Substitutions in a nanobody designed against a bacterial SnoaL-like protein

The target was a SnoaL-like domain-containing protein from bacteria.

Target sequence: MSSSEAALALGRTFHQALVSADWSGIRALLHDDATWTLPGDNTISGTADGADAVVERAQRIASYGLDFKLLHLLVSRENLALSLHNTARREDVVLDEHLATVCRLRDGKIASIETYLSDVPGMNAFFV

Starting nanobody, numbered sequentially: EVQLVESGGGLVQAGGSLRLSCVASGIDISNHFIAWYRQPPGNERDWVATILRSIIVYADSVKGRFTVSRDNAKNTLYLQMNSLEPEDTATYYCWDYFGDIWGQGTLVTVSS

Here is the predicted structure of the unmutated complex.
């Protein structure tokens, strides 16, 4: 019924698809022209343009062995934000990132994703 | 025309089990984003569970007790409810996210 209930359902499902590495599930939630922007200068930064590129980036991020802990889901109008605590360990480097991923929705699917990072240098050091 | 029809509700004693059905027409349930919601008497609707393809997510209050499953040949979604508590008393609805279509609901009453 309400658009906020719909956005919350989408957010829960998006997070579970990441945790499960269910890439077809991620793709089903995206518009064909969806975009994803991440700050930094690393292997996963910049703008991914199009749903296939967005899924590929999600796959690349997951390939580093991240634990994706969902802390909060926030909904306002046509925006859905995920507050996440992402952690990973590579022998000599630890990722410990608190971030917000803000999705704009259009017709119930994700049209754009913008991620806000707490430790851009740490992201650059980890994603090589 | 898209329709969702819930059934299987009734009166059950605490600790008991029920299986709810949601029969869909006008859509292929295997490719749709479907959720179970419930509305306790006098309260707002609460989310229960979501299914998209193989992804199933449960509300904390029902984890371990409720299970969602799907029969694609019958175009039907199920909610298996075990270890029912009086707090589970509600009208249960299925909802198609993409179409914003609700069923009419099926009442579950759990007596203590």
């Amino acid at each position: 019924m309400s658009s906020s209930e719909a956005a919350l359902a989408l957010g829960r499902t998006f997070h579970q698809a990441l945790v499960s590495a269910d890439w077809s599930g991620i793709r089903a939630l995206l518009h064909d022209d969806a975009t994803w922007t991440l700050p930094g200068d690393n292997t996963i930064s910049g703008t991914a343009d199009g749903a296939d590129a967005v899924v590929e980036r999600a796959q690349r991020i997951a390939s580093y062995g991240l634990d994706f802990k969902l802390l909060h889901l926030l909904v306002s109008r046509e925006n859905l934000a995920l507050s996440l605590h992402n952690t990973a360990r590579r022998e000599d480097v630890v990722l410990d990132e608190h971030l917000a991923t803000v999705c704009r929705l259009r017709d119930g699917k994700i049209a754009s994703i913008e991620t806000y990072l707490s430790d851009v240098p740490g992201m650059n050091a980890f994603f090589v | 025309e898209v329709q969702l029809v819930e059934s299987g509700g009734g009166l059950v004693q605490a600790g008991g089990s029920l299986r709810l059905s949601c029969v869909a027409s006008g859509i292929d349930i295997s490719n749709h984003f479907i959720a179970w919601y419930r509305q306790p008497p006098g309260n707002e609707r609460d989310w229960v569970a979501t299914i998209l393809r193989s992804i199933i997510v449960y509300a904390d209050s029902v984890k371990g007790r409720f299970t969602v499953s799907r029969d694609n040949a019958k175009n039907t979604l199920y909610l298996q409810m075990n270890s029912l508590e009086p707090e589970d008393t509600a009208t249960y609805y299925c909802w198609d996210y993409f179409g914003d279509i609700w069923g009419q609901g099926t009442l579950v009453t759990v007596s203590s």

Every structure here was computed, and every effect rests on a prediction model's score for the interface, unconfirmed by experiment.

The first mutant changed the nanobody's isoleucine 55 to glutamine and tyrosine 97 to isoleucine. Ile55, in CDR2, had lain against target Thr13, Gln16, Ala17, Asp22 and Gly25. Tyr97, in CDR3, had touched target Ala6, Leu10 and Gly108, hydrogen bonding to the Gly108 backbone. The mutant was far inferior by the score to the starting design, which remained the incumbent. It could not be placed reliably on the target, and with two well-connected residues altered, neither could be singled out.

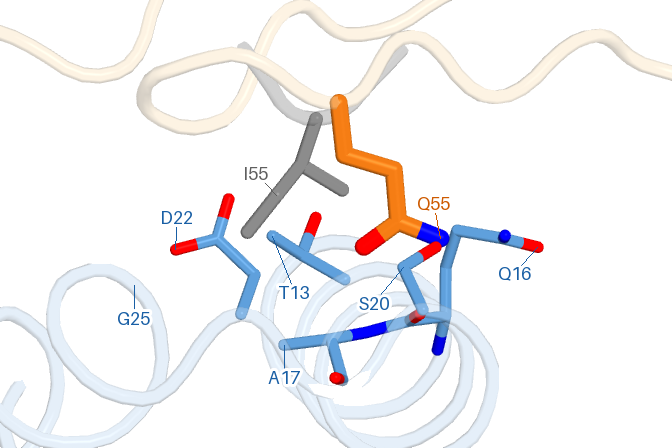
Isoleucine 55 to glutamine, overlaid on the earlier pose near target Thr13, Gln16 and Asp22, with the old side chain gray, the new one orange and target residues blue. The close-ups each come from a single predicted structure, whose polar contacts are dashed; a bond that most other predictions lack is treated as absent in the text.

The next mutant changed isoleucine 55 to tyrosine and phenylalanine 33 to serine. Phe33, in CDR1, had covered a largely nonpolar helical patch formed by target Ala9, Leu10, Thr13 and Leu29. The score put this pair far below the incumbent, and no dependable pose emerged. Serine may have left the patch exposed, or tyrosine may have crowded the site of Ile55.

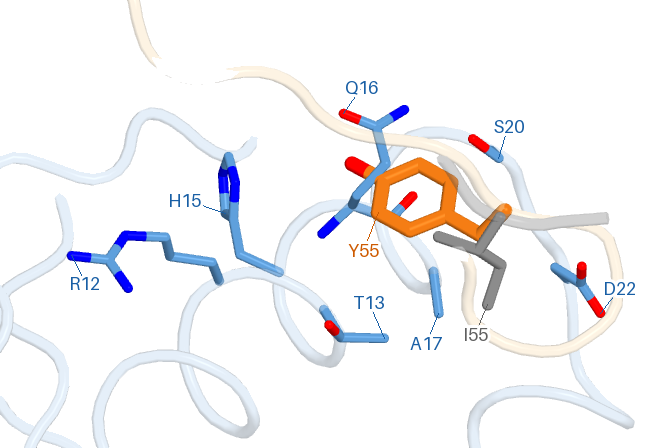
Isoleucine 55 to tyrosine, overlaid on the earlier pose near target Thr13, Gln16 and Ala17.

Two CDR2 neighbors were changed together, isoleucine 56 to valine and valine 57 to isoleucine. Ile56 had only grazed target Gln16, whereas Val57 had rested against Arg12 and Gln16. The result was inferior by the score. Its pose was uncertain, leaving no contacts to explain why such conservative substitutions were costly.

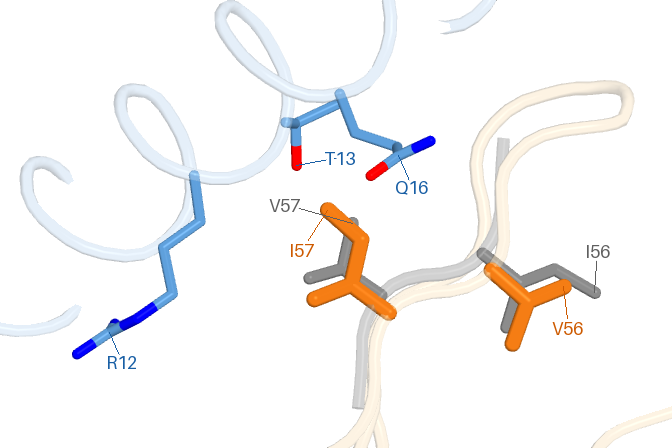
Valine 57 to isoleucine and isoleucine 56 to valine, with target Arg12, Thr13 and Gln16.

Changing tyrosine 97 to alanine removed the ring that had met target Ala6, Leu10 and Gly108. By the score, this mutant was inferior to the incumbent. It lacked a trustworthy pose, but a lone methyl group probably covered too little of that nonpolar surface.

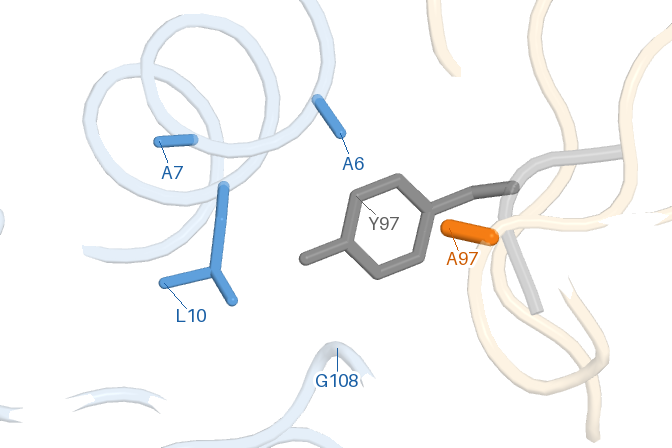
Tyrosine 97 to alanine, with target Ala6, Leu10 and Gly108.

Threonine 50 to asparagine, in CDR2, came with aspartate 100 to glycine, in CDR3. Thr50 had brushed target Ala9 and Thr13, and Asp100 had brushed Met1. The score was essentially unchanged, and the incumbent stayed. Asn50 formed a hydrogen bond to target Thr13, while Gly100 made no lasting contact. A new hydrogen bond may bring little when it replaces bonds to water.

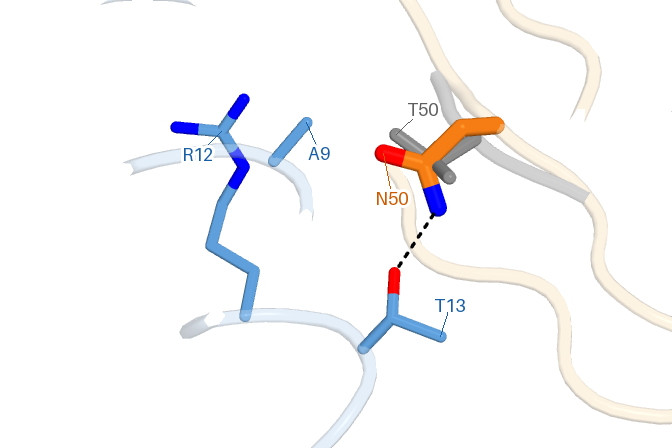
Threonine 50 to asparagine, with target Ala9, Arg12 and Thr13.

Another mutant changed serine 54 to histidine and tyrosine 97 to methionine. Ser54, in CDR2, had hydrogen bonded to target Asp22, and Tyr97 to the Gly108 backbone. The combination proved inferior by the score and could not be positioned with confidence. Either bond may have been disturbed.

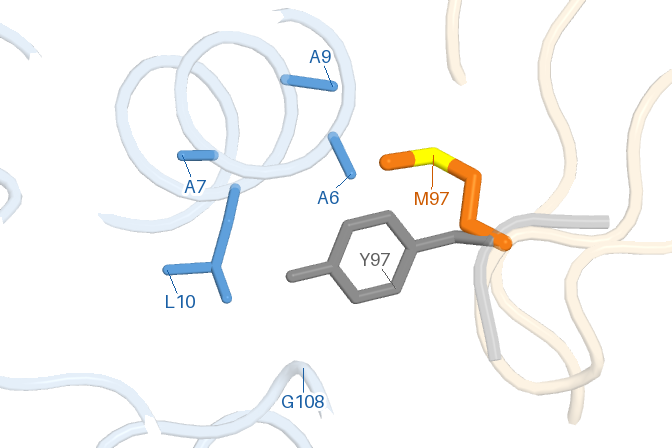
Tyrosine 97 to methionine, with target Ala6, Leu10 and Gly108.

Serine 54 to threonine and aspartate 100 to glutamate each added one carbon, at the bond to target Asp22 and the faint contact with Met1, respectively. The mutant scored about level with the incumbent and was set aside. Thr54 only skimmed target Asp22, and Glu100 skimmed Asp107. Elsewhere, the nanobody's Phe33, Trp95 and Tyr97 lost contact with target Ala9, Ala6 and Leu10, respectively. The contacts did not explain why these losses went unpenalized.

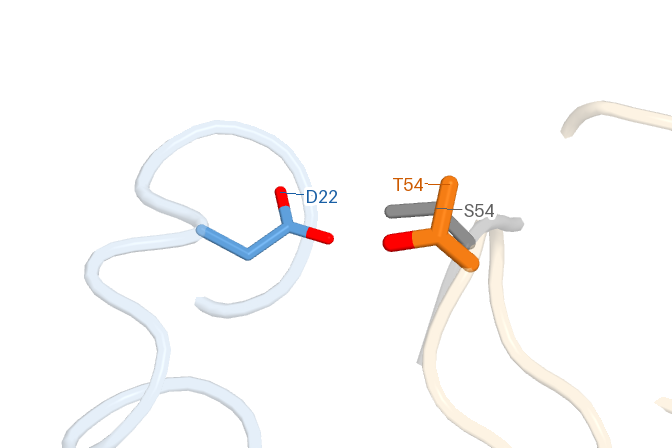
Serine 54 to threonine, with target Asp22.

Phenylalanine 33 to tyrosine added a hydroxyl to the ring lying over target Ala9, Leu10, Thr13 and Leu29. This substitution alone was inferior by the score. No reliable pose resulted, though the patch plausibly offered too little room or no partner for a buried hydroxyl.

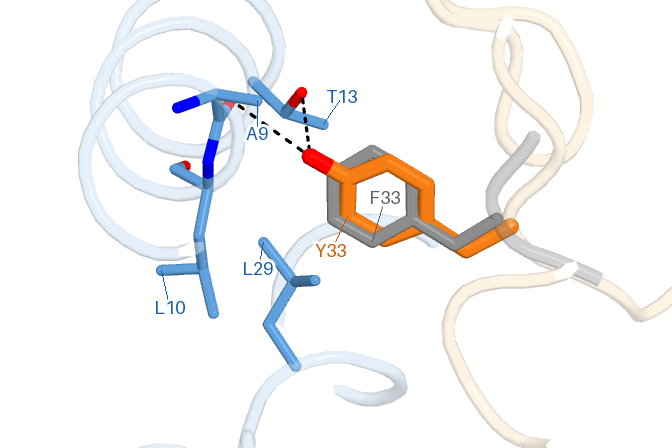
Phenylalanine 33 to tyrosine, with target Ala9, Leu10, Thr13 and Leu29.

Isoleucine 56 to tyrosine and tyrosine 97 to tryptophan enlarged one side chain at the fringe of target Gln16 and another against Ala6, Leu10 and Gly108. The mutant was markedly inferior by the score, with an unresolved placement. Crowding was a possible cause, but it could not be assigned to either position.

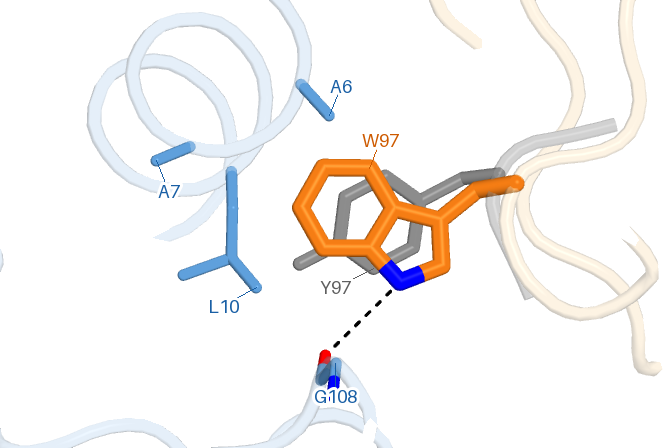
Tyrosine 97 to tryptophan, with target Ala6, Leu10 and Gly108.

Isoleucine 56 to lysine was combined with phenylalanine 98 to tryptophan. Ile56 had been in marginal contact with target Gln16, and Phe98, in CDR3, had leaned on Lys109. Far superior by the score, this mutant became the incumbent. Lys56 remained marginal, while Trp98 kept the contact with target Lys109 and added a hydrogen bond to the Gly108 backbone. An indole has an NH donor that a phenyl ring lacks, which suggested an explanation, although the two substitutions were never separated.

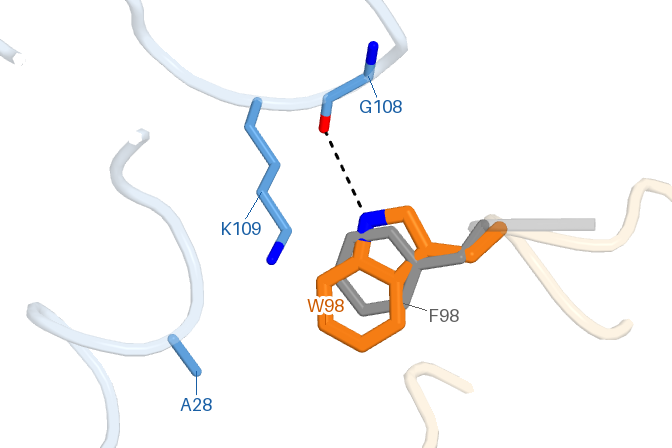
Phenylalanine 98 to tryptophan, with target Ala28, Gly108 and Lys109.

On this background, tyrosine 97 to tryptophan was paired with aspartate 100 to serine. Tyr97 still met target Ala6, Leu10 and Gly108, and Asp100 just reached Met1. The score showed the mutant to be far inferior, and its pose was unreliable. Since position 100 had accepted other substitutions in earlier pairs, suspicion fell on the bulk of Trp97.

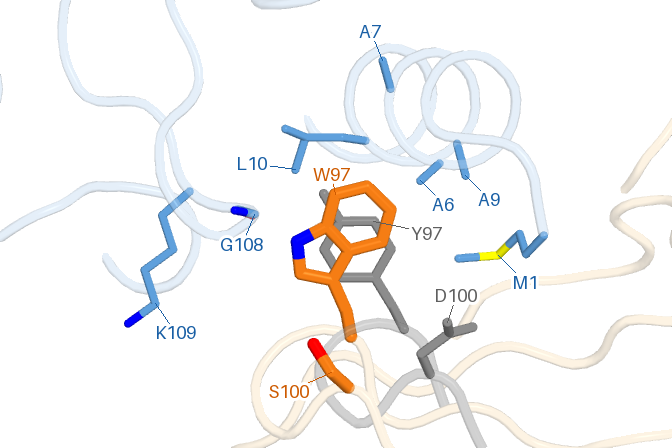
Tyrosine 97 to tryptophan and aspartate 100 to serine, with target Met1, Ala6, Leu10 and Gly108.

Tyrosine 97 to leucine, made alone, replaced the residue that touched target Ala6 and Leu10 and bonded to the Gly108 backbone. The mutant was superior by the score and took over as incumbent. Leu97 retained only the contact with target Ala6, so the contacts did not account for the gain. With the nanobody's Trp98 now bonding to Gly108, the tyrosine may have become dispensable, and leucine may have fitted better beside the indole. The alanine, isoleucine and methionine mutants had all lacked Trp98.

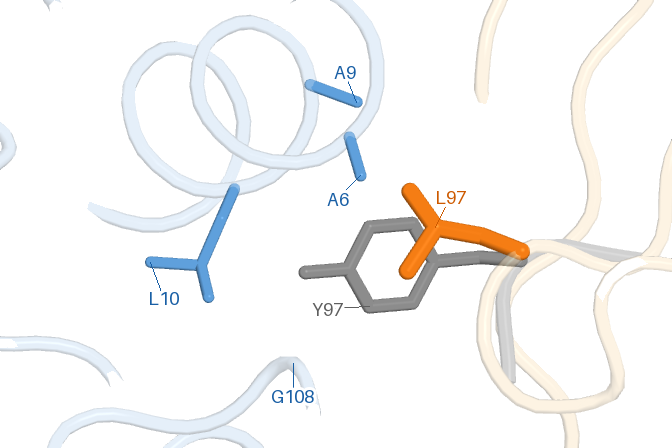
Tyrosine 97 to leucine, with target Ala6, Leu10 and Gly108.

Leucine 52 to proline altered a CDR2 residue seated against target Thr13 and Leu29. The outcome was greatly inferior by the score, with no well-defined pose. Proline has a shorter reach and restricts the backbone, so it may have spoiled both the local fit and the shape of the loop.

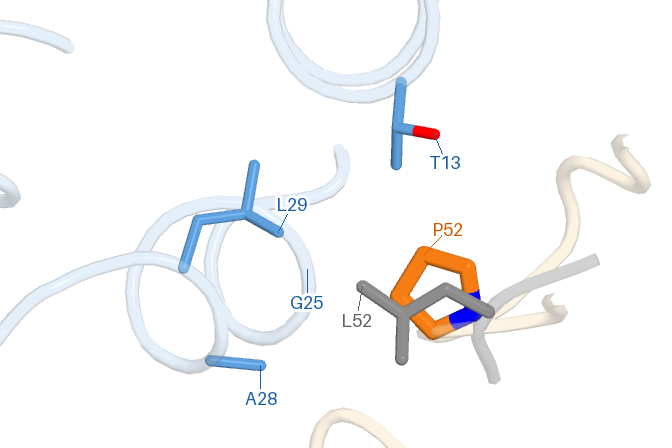
Leucine 52 to proline, with target Thr13, Gly25, Ala28 and Leu29.

Leucine 52 to phenylalanine came with tryptophan 98 to glycine. Leu52 had touched target Thr13 and Leu29, while Trp98 now spanned Ala28, Gly108 and Lys109 and held its backbone hydrogen bond. This mutant was far inferior to the incumbent by the score and could not be placed securely. Glycine necessarily gave up everything the indole supplied, and a ring at position 52 may also have fitted poorly.

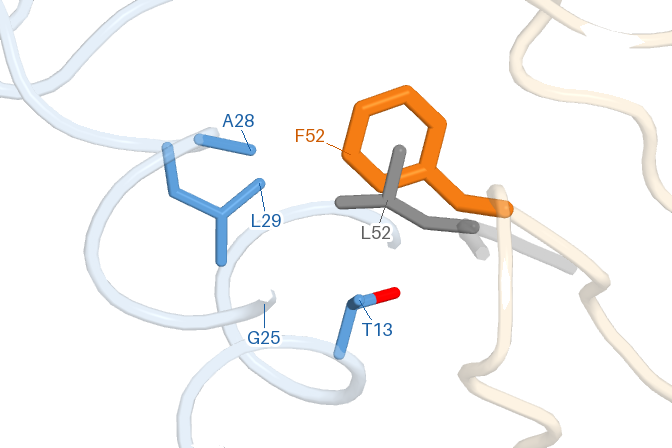
Leucine 52 to phenylalanine, with target Thr13, Gly25, Ala28 and Leu29.

Isoleucine 34 to leucine accompanied serine 54 to arginine. Ile34, in CDR1, had made no steady contact with the target, and Ser54 had hydrogen bonded to its Asp22. The score rated the pair superior, and both were carried forward. Leu34 stayed out of contact, while Arg54 formed a salt bridge with target Asp22. Charge pairing, which threonine and the usually neutral histidine could not offer, was the likelier cause, though an internal effect of Leu34 was not excluded.

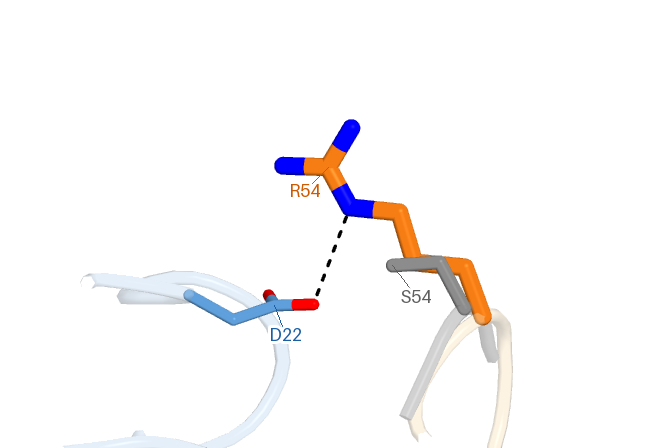
Serine 54 to arginine, with target Asp22.

Leucine 52 to tyrosine, alone, put an aromatic ring where leucine had met target Thr13 and Leu29. It was far inferior by the score. Yet Tyr52 kept both contacts and also reached target Gly25 and Ala28, so broader contact did not mean a better fit. Together with the proline and phenylalanine mutants, this suggested a site that suited the particular size and shape of leucine.

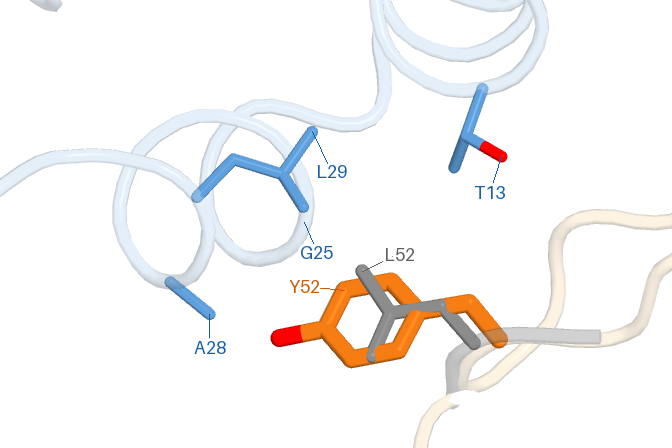
Leucine 52 to tyrosine, with target Thr13, Gly25, Ala28 and Leu29.

Histidine 32 to alanine was made with isoleucine 55 to threonine. His32, in CDR1, had no persistent target contact, whereas Ile55 had adjoined target Thr13, Gln16, Ala17, Asp22 and Gly25. This mutant was superior by the score and replaced the incumbent. Ala32 remained out of contact. Thr55 still touched target Thr13, Gln16 and Ala17, and hydrogen bonded to Asp22 through both side chain and backbone. The nanobody's Leu52 gained contact with target Gly25 and Ala28, and its Arg53 with Gly25. Threonine, branched like isoleucine but smaller than it, glutamine or tyrosine, may have let the loop settle closer, although Ala32 could have contributed.

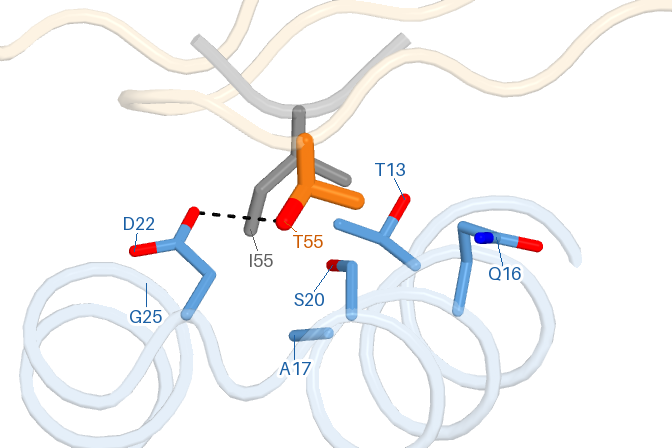
Isoleucine 55 to threonine, with target Thr13, Gln16, Ala17 and Asp22.

That mutant was the best overall, far superior to the starting design by the score and with a confidently predicted interface. It carried Ala32, Leu34, Arg54, Thr55, Lys56, Leu97 and Trp98.

Final nanobody: EVQLVESGGGLVQAGGSLRLSCVASGIDISNAFLAWYRQPPGNERDWVATILRRTKVYADSVKGRFTVSRDNAKNTLYLQMNSLEPEDTATYYCWDLWGDIWGQGTLVTVSS

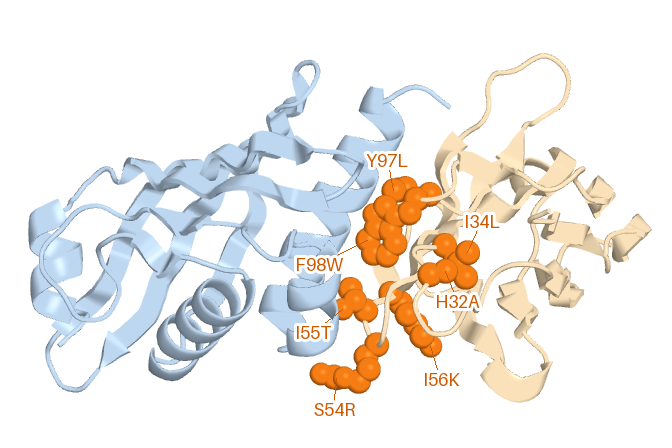
The final complex, with the target pale blue, the nanobody pale orange and the substituted side chains as orange spheres.

For this target, the predictions favored a nonpolar center, with the nanobody's Phe33 over target Ala9, Leu10, Thr13 and Leu29, and its Leu52 against Thr13, Gly25, Ala28 and Leu29. On one flank they favored a positive side chain at nanobody position 54 and a small, branched hydroxyl-bearing one at 55, both engaging target Asp22. On the other they favored tryptophan at 98, lying against target Lys109 and bonding to the Gly108 backbone, with leucine at 97 beside target Ala6. The nanobody's Trp47 and Val57 met target Arg12, and its Tyr37, Trp95 and Trp102 covered the target's N-terminal end, though of these only Val57 was varied. The predictions disfavored tyrosine at nanobody position 33, tyrosine or proline at 52 and alanine at 97, and, on the weaker evidence of paired substitutions, long side chains at 55, tryptophan at 97 and removal of the indole at 98.